Mutations in a minibinder against curlin

The target is curlin from Roseobacteraceae, possibly a single domain of it: MKKIFATVAVSALLSGAAYAQNISIVDQGGFFNNQTTMQAGANLAMTGQYGLANGAFTGQNGSGNFSGTLQVGGWNGSVTTQAGHLNAAGTSQFGTGHYSNTNQVGVGNGSNTIQVDGVSPH

The starting minibinder is: DSDKDDDDDDFELAREKSQIKAMKKFVKVNEEYLKSPKASEFDRKPLKPFIKFIKKALKEAEEALQ

Co-folded model of the target and the binder:
Amino acid sequence: MKKIFATVAVSALLSGAAYAQNISIVDQGGFFNNQTTMQAGANLAMTGQYGLANGAFTGQNGSGNFSGTLQVGGWNGSVTTQAGHLNAAGTSQFGTGHYSNTNQVGVGNGSNTIQVDGVSPH
Amino acid sequence: DSDKDDDDDDFELAREKSQIKAMKKFVKVNEEYLKSPKASEFDRKPLKPFIKFIKKALKEAEEALQ
């Protein structure tokens, strides 16, 4: 039920049925996950945190910016900042202790970051 | 009756296409990770519903734009 309402809000923004509106969708599972989203203008942010002590910050100033953040595991950190228009960022962190900082300024910039645990030499 | 509405419609159409494209790319990257041998069951369990939600929103948006 709750995800059905969130889907309608996101689809309305994407299809132009809702303008001059910011939408932030946050889903958290586990323990001690922390998230902050700040939006000015008409922007879309989606954040999923699953596990232990993940932290995410998303800041969007402008119109048409998209940010997607996914953290699965523990002690992952993500900062995404977008200033301008039509900027897009995706961040996915899987495992433990990854850090990502994405800063986009301008129009039409794209970024996609995926971080996974490495192979232990032991 | 307003010729300025055409300019606003062009920007809003560009915004809609850009956001849909970005969401599709985000989905694709995460689905490719899920198929990889690095993805664990711990990764797959929460990721699949999150991606399913995004795909549903994309489908509804594209239908509304038809």

Every structure and outcome described here is a computed prediction, and none rests on a binding measurement.

Trial 1 changes binder proline 49 to histidine, and predicted affinity is far higher. The starting design cannot be placed reliably on the target, whereas His49, in the binder's second helix, hydrogen-bonds to target Asp27 and rests against target Tyr50. Histidine supplies a hydrogen-bond donor that proline lacks, and removing proline may also steady the helix. This variant becomes the parent.

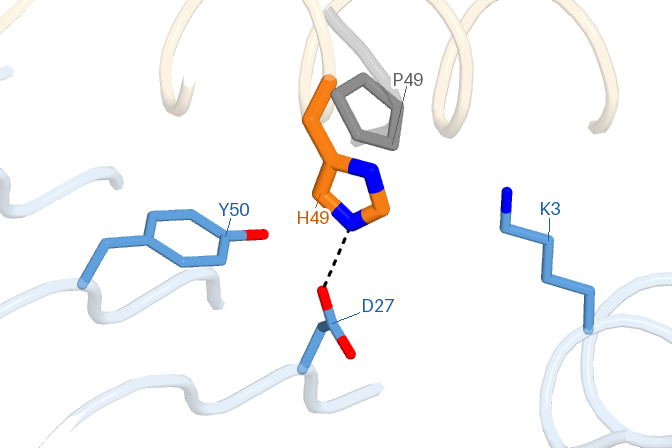
Proline 49 to histidine, with the old side chain gray, the new one orange, and target Lys3, Asp27 and Tyr50 blue. Here and below, any dashes link polar atoms that lie close in one sampled model; the text goes by what most predictions agree on, which may be fewer bonds.

Trial 2 changes lysine 56 to leucine, and predicted affinity is about the same. This second-helix mutation removes a positive charge close to target Lys3, but the leucine only grazes target Thr7. Neither that change nor a new contact between binder Phe11 and target Ser63 appears to matter much. The parent is kept.

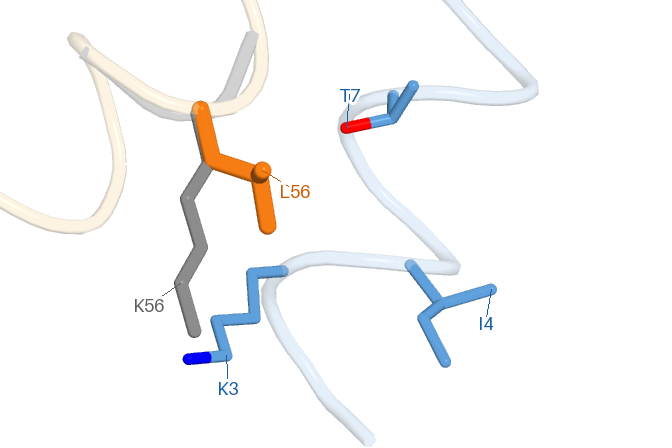
Lysine 56 to leucine, beside target Lys3, Ile4 and Thr7.

Trial 3 combines valine 29 to alanine, leucine 47 to lysine and alanine 57 to glycine. The result is a far poorer predicted binder, with no dependable placement, and is dropped. In the parent, Val29 meets target Asn112 and Ile114, Leu47 lies against target Phe94, and Ala57 skims target Val10 and Met46. Lost nonpolar packing, a charge beside an aromatic ring and a more flexible helix could each contribute.

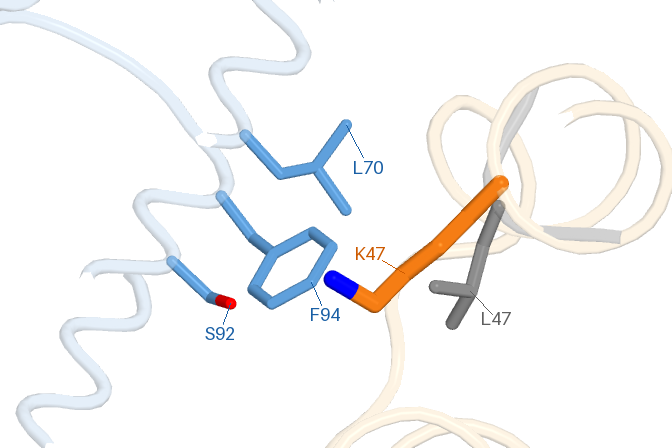
Leucine 47 to lysine, overlaid on the parent's pose near target Leu70, Ser92 and Phe94.

Trial 4 changes phenylalanine 26 to isoleucine and asparagine 30 to leucine. Predicted affinity is far lower, so the parent stays. On its first helix, Phe26 covers target Phe66, Gly68, Thr69 and Gly90, and Asn30 hydrogen-bonds to target Ser92. The variant gives up both the ring and the polar amide, which may be why it finds no convincing bound position.

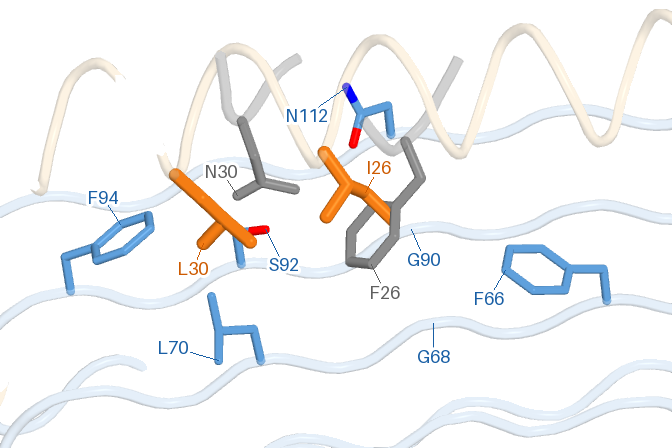
Phenylalanine 26 to isoleucine and asparagine 30 to leucine, with target Phe66, Gly68, Gly90 and Ser92.

Trial 5, alanine 14 to isoleucine with glutamine 19 to tryptophan, gives a better predicted binder. Both sit in the first helix. Ile14 reaches target Leu86, where alanine has no lasting contact. Trp19 retains glutamine's contacts, including a hydrogen bond to the target Asn65 backbone, adds one to the target Gly64 backbone, and spreads over target Ala42, Asn43, Leu44 and Phe66. Either larger side chain could help by burying more surface, and both are carried forward.

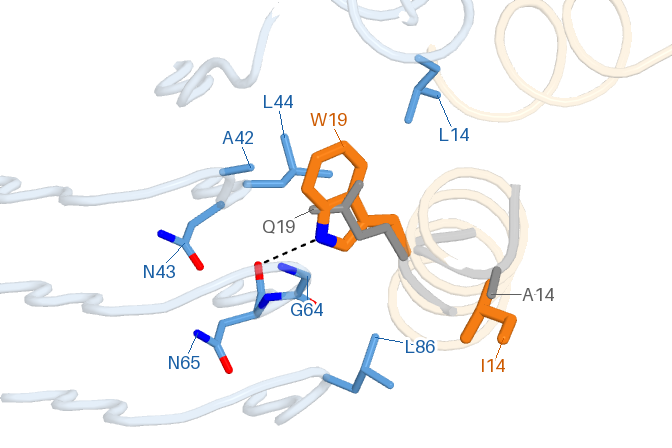
Glutamine 19 to tryptophan and alanine 14 to isoleucine, with target Leu44, Gly64, Asn65 and Leu86.

Trial 6 changes phenylalanine 26 to leucine, and predicted affinity is far lower. Leu26 still touches target Phe66 and Gly68 but misses target Thr69, Gly90 and Thr91, while binder Phe50 loses target Thr47. The glycines probably leave a flat opening on the target's strands that a ring fills better than a branched side chain. Phe26 is retained.

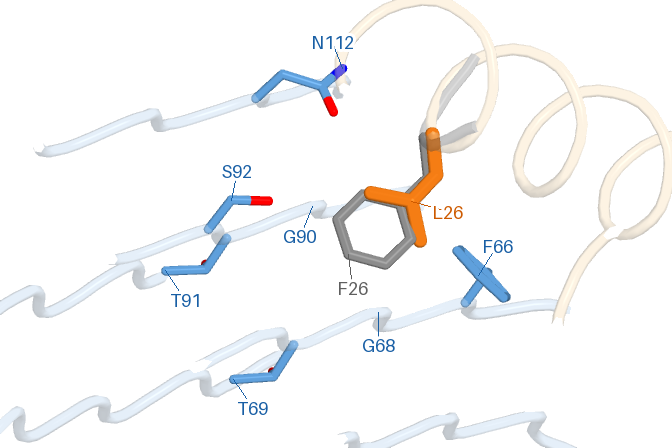
Phenylalanine 26 to leucine, over target Phe66, Gly68, Thr69, Gly90 and Thr91.

Trial 7 pairs histidine 49 to glutamate with glutamate 60 to threonine, making a poorer predicted binder that is set aside. Glu49 loses the hold on target Asp27 and Tyr50, plausibly because the aspartate repels it. Binder position 60 merely trades a faint contact with target Ser11 for one with target Leu13, so position 49 is the likelier cause, though it is not tested alone.

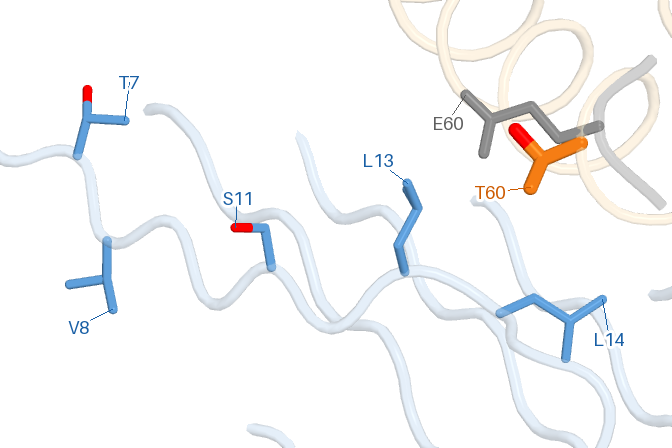
Glutamate 60 to threonine, near target Thr7, Ser11 and Leu13.

Trial 8 changes lysine 4 to leucine and alanine 22 to glycine, leaving predicted affinity essentially level. Binder position 4 has no stable target contact in either form. Gly22 withdraws somewhat from target Phe66, while binder Ser18 gains a hydrogen bond to the target Gly64 backbone and binder Trp19 loses one. These changes may cancel, and the parent stands.

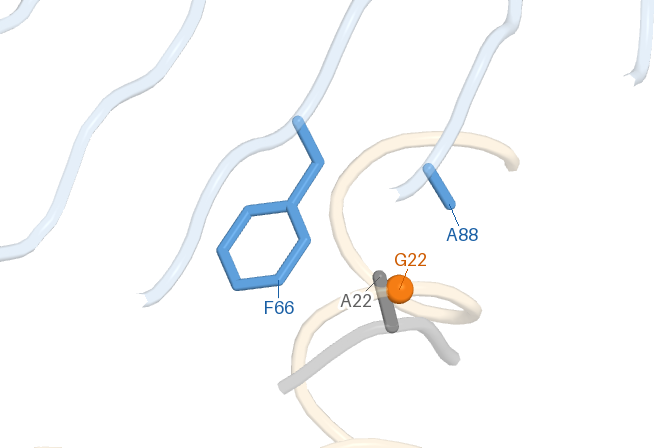
Alanine 22 to glycine, beside target Phe66 and Ala88.

Trial 9 changes arginine 15 to isoleucine and alanine 22 to glycine. Predicted affinity is higher, and both mutations enter the parent. In the first helix, Arg15 lies against target Ala42 and Gly64, whereas Ile15 meets target Ser63 and Gly64. The hydrogen bond to target Gly64 again passes from binder Trp19 to Ser18. Since Gly22 brings no net gain in trial 8, the compact, nonpolar isoleucine may be responsible, although the two could act together.

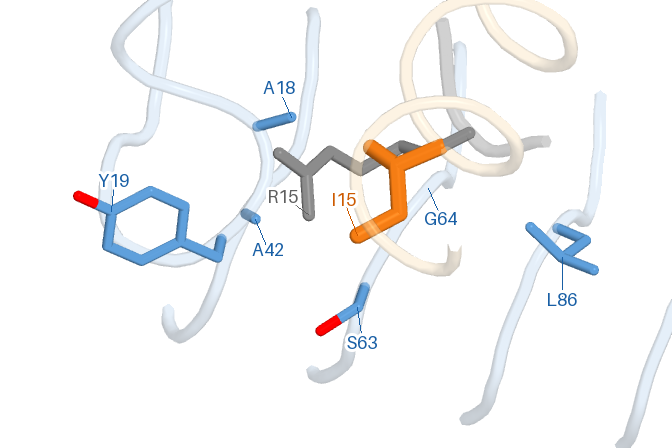
Arginine 15 to isoleucine, with target Tyr19, Ala42, Ser63 and Gly64.

Trial 10 combines isoleucine 14 to phenylalanine, methionine 23 to isoleucine and leucine 47 to asparagine. This is a far poorer predicted binder, lacking a reliable bound structure, and is discarded. The parent uses Ile14 against target Leu86, Met23 against target Leu44, Met46 and Phe66, and Leu47 against target Phe94. All these hydrophobic contacts face a change of shape or polarity, so no single cause can be assigned.

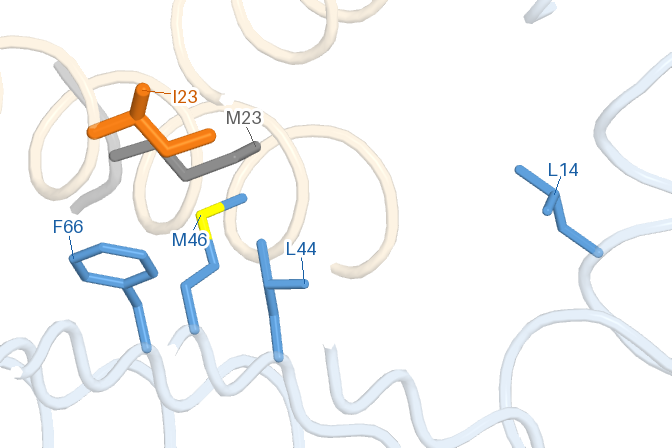
Methionine 23 to isoleucine, among target Leu14, Leu44, Met46 and Phe66.

Trial 11 changes methionine 23 to aspartate and leucine 47 to isoleucine, and predicted affinity is far lower. Asp23 keeps only target Phe66, and the binder shifts on the target. Ile47 still meets target Phe94 and adds target Leu70, so a short, charged side chain in the hydrophobic patch is the more likely problem. Neither mutation is kept.

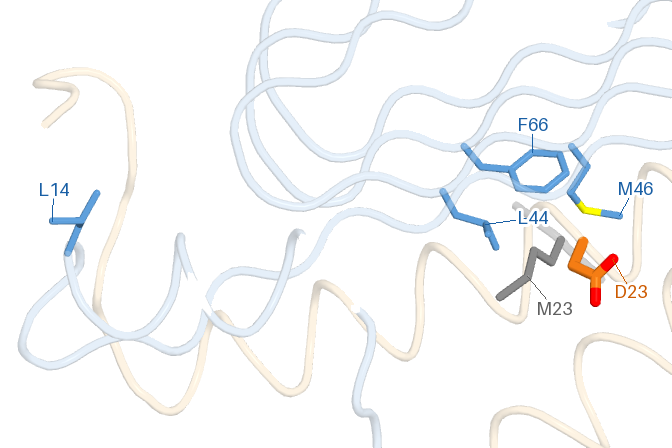
Methionine 23 to aspartate, facing target Leu44, Met46 and Phe66.

Trial 12, isoleucine 15 to leucine with methionine 23 to glutamate, yields a far poorer predicted binder. Leu15 preserves the contacts with target Ser63 and Gly64, but Glu23 loses target Leu44 and the binder again moves. Even with more reach than aspartate, a carboxylate seems ill suited to this nonpolar surface. The parent is unchanged.

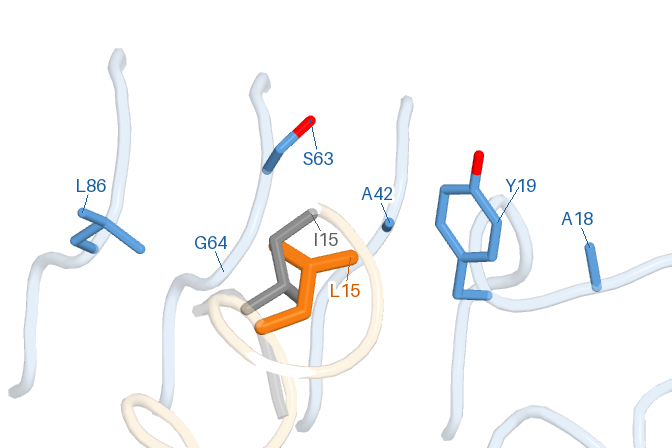
Isoleucine 15 to leucine, beside target Ser63 and Gly64.

Trial 13 changes phenylalanine 50 to isoleucine and alanine 57 to lysine. Predicted affinity is far lower, no trustworthy complex emerges, and the parent stays. Its second helix lays Phe50 across target Met46, Thr47, Gly48, Tyr50 and Leu70, and Ala57 against target Val10. Losing the broad ring, adding a long charged side chain, or both could explain the drop.

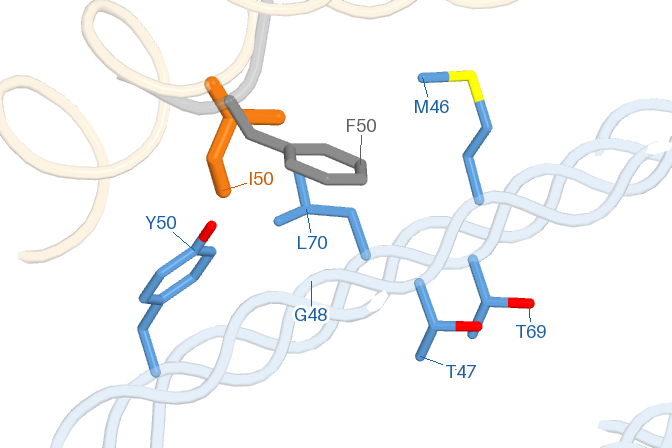
Phenylalanine 50 to isoleucine, overlaid on the parent's pose near target Met46, Gly48, Tyr50 and Leu70.

Trial 14 pairs aspartate 43 to proline with glutamate 60 to lysine. The variant is a far poorer predicted binder, with uncertain placement, and is dropped. In the parent, Asp43 touches target Phe94 and Glu60 touches target Thr7. Proline may distort the second helix and the charge reversal may add a cost, but these contacts alone do not explain so large a loss.

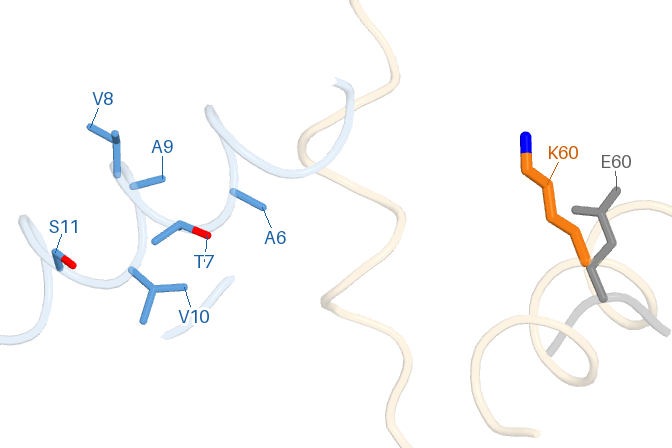
Glutamate 60 to lysine, near target Thr7, Val10 and Ser11.

Trial 15 changes phenylalanine 50 to methionine, and predicted affinity is far lower. The methionine keeps target Met46 and Leu70 but loses target Thr47, Gly48 and Tyr50, and binder His49 also parts from that tyrosine. As at binder position 26, hydrophobicity alone seems insufficient where a ring can lie over a target glycine. Phe50 is retained.

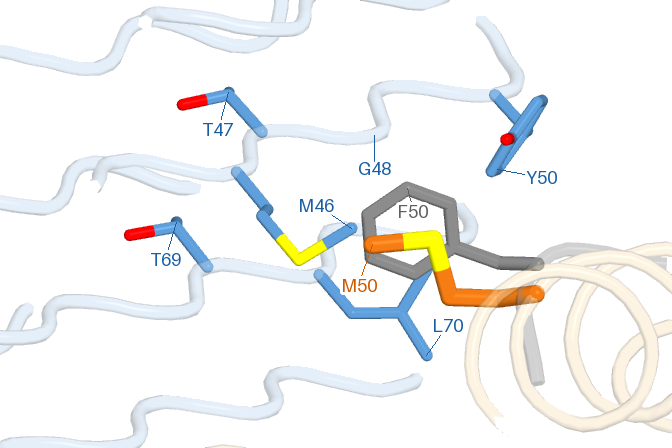
Phenylalanine 50 to methionine, over target Met46, Thr47, Gly48, Tyr50 and Leu70.

Trial 16, aspartate 43 to serine with phenylalanine 50 to leucine, produces a far poorer predicted binder that is not kept. It cannot be positioned with confidence, so its contacts are unknown. Loss of the ring over target Gly48 fits trial 15, though replacing binder Asp43 beside target Phe94 may also count.

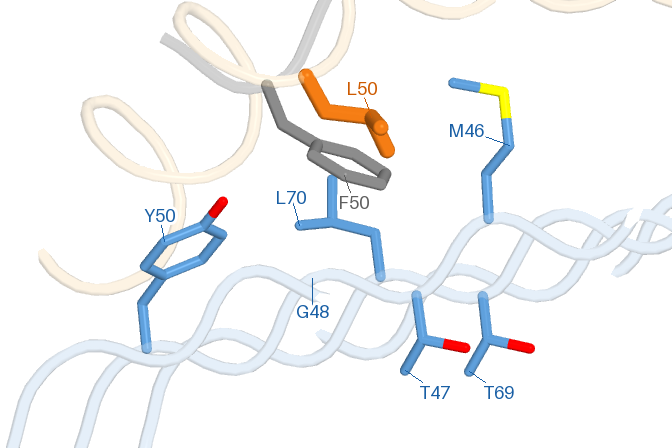
Phenylalanine 50 to leucine, overlaid on the parent's pose near target Met46, Gly48 and Tyr50.

Trial 17 changes methionine 23 to leucine and lysine 25 to phenylalanine. Predicted affinity is lower, and the parent remains. Leu23 meets the same target residues as methionine, and Phe25 sits more fully against target Asn112 than lysine does. Binder Phe50 loses target Met46, but otherwise the contacts offer little explanation.

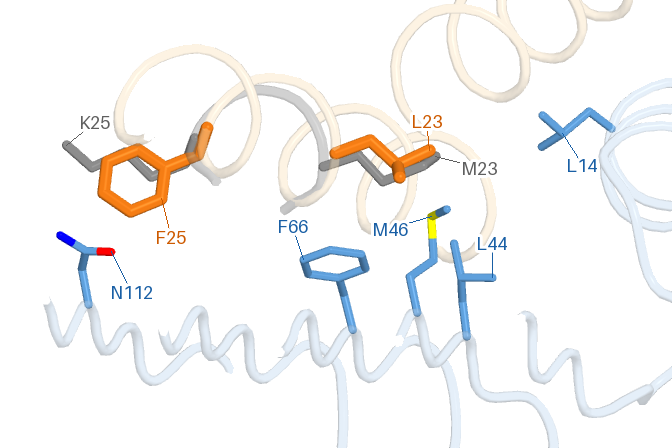
Methionine 23 to leucine and lysine 25 to phenylalanine, with target Leu44, Met46, Phe66 and Asn112.

Trial 18 combines proline 46 to alanine, phenylalanine 53 to isoleucine and alanine 57 to valine. It gives a better predicted binder, which becomes the parent. Ala46 keeps proline's contacts with target Tyr50 and Val72. Binder position 53 moves from target Ile25 and Met46 to target Asp27, Val57 leaves target Val10 to brush the vacated pair, and binder Phe42 gains target Tyr50. A more regular, better seated second helix is plausible, but no mutation can be credited alone.

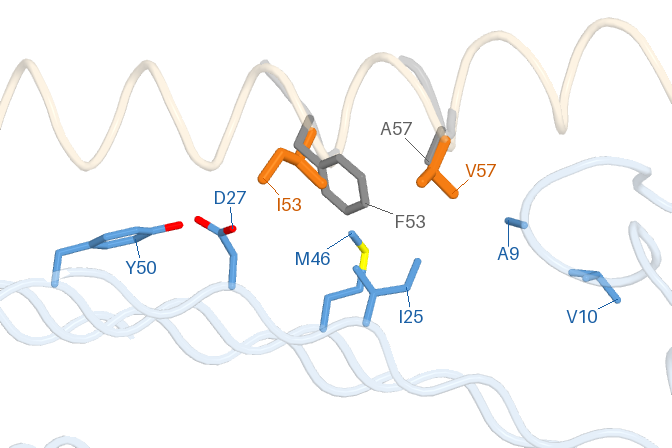
Phenylalanine 53 to isoleucine and alanine 57 to valine, with target Val10, Ile25, Asp27 and Met46.

Trial 19 changes methionine 23 to leucine and aspartate 43 to glutamate, with no appreciable change in predicted affinity. Leu23 holds target Leu44 and Phe66 but loses target Met46, while the longer Glu43 reaches target Val72 as well as Phe94. Both conservative mutations may be tolerated, or their effects may offset. The parent is kept.

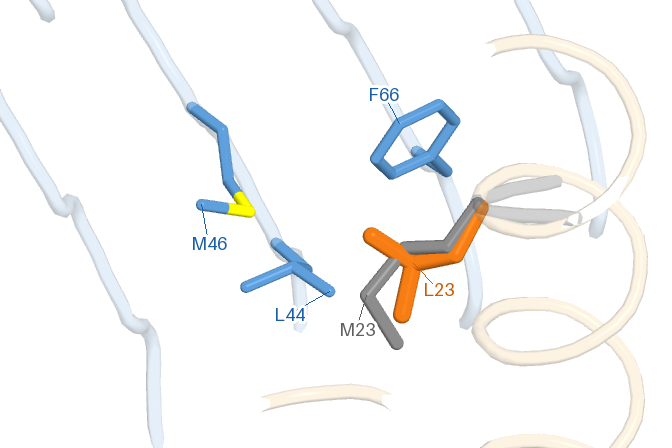
Methionine 23 to leucine, against target Leu44, Met46 and Phe66.

The best design overall comes from trial 18. It has a confidently modelled interface and is a far better predicted binder than the start: DSDKDDDDDDFELIIEKSWIKGMKKFVKVNEEYLKSPKASEFDRKALKHFIKIIKKVLKEAEEALQ

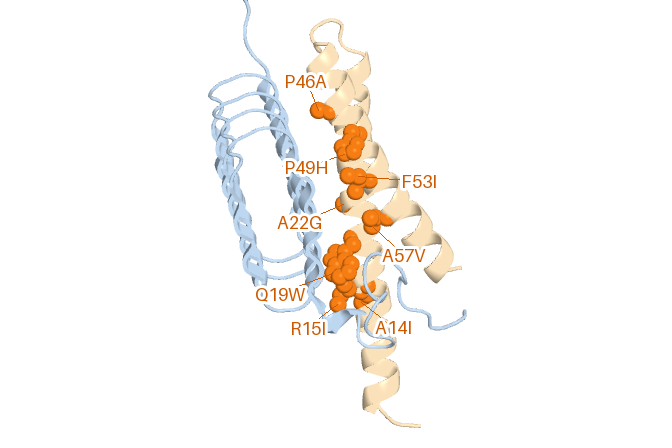
The final complex, with the target pale blue, the binder pale orange, and side chains that differ from the start as orange spheres.

The predictions favor two helices presenting a largely nonpolar face to the target's strands. The clearest preferences are for phenylalanine at binder positions 26 and 50, whose rings cover target Gly68 and Gly90, and target Gly48, respectively. Position 23 suits methionine, or possibly leucine, against target Leu44, Met46 and Phe66, and position 49 suits histidine, which hydrogen-bonds to target Asp27.

Binder Ile14 with Trp19, Ile15 with Gly22, and Ala46 with Ile53 and Val57 are favored as groups. Binder Val29, Asn30 and Leu47 also contact the target and seem worth keeping, though none is tested alone. The predictions argue against nonaromatic replacements at 26 and 50 and, less directly, against acidic residues at 23 or 49, polar residues at 47, and proline along the binding face of the second helix.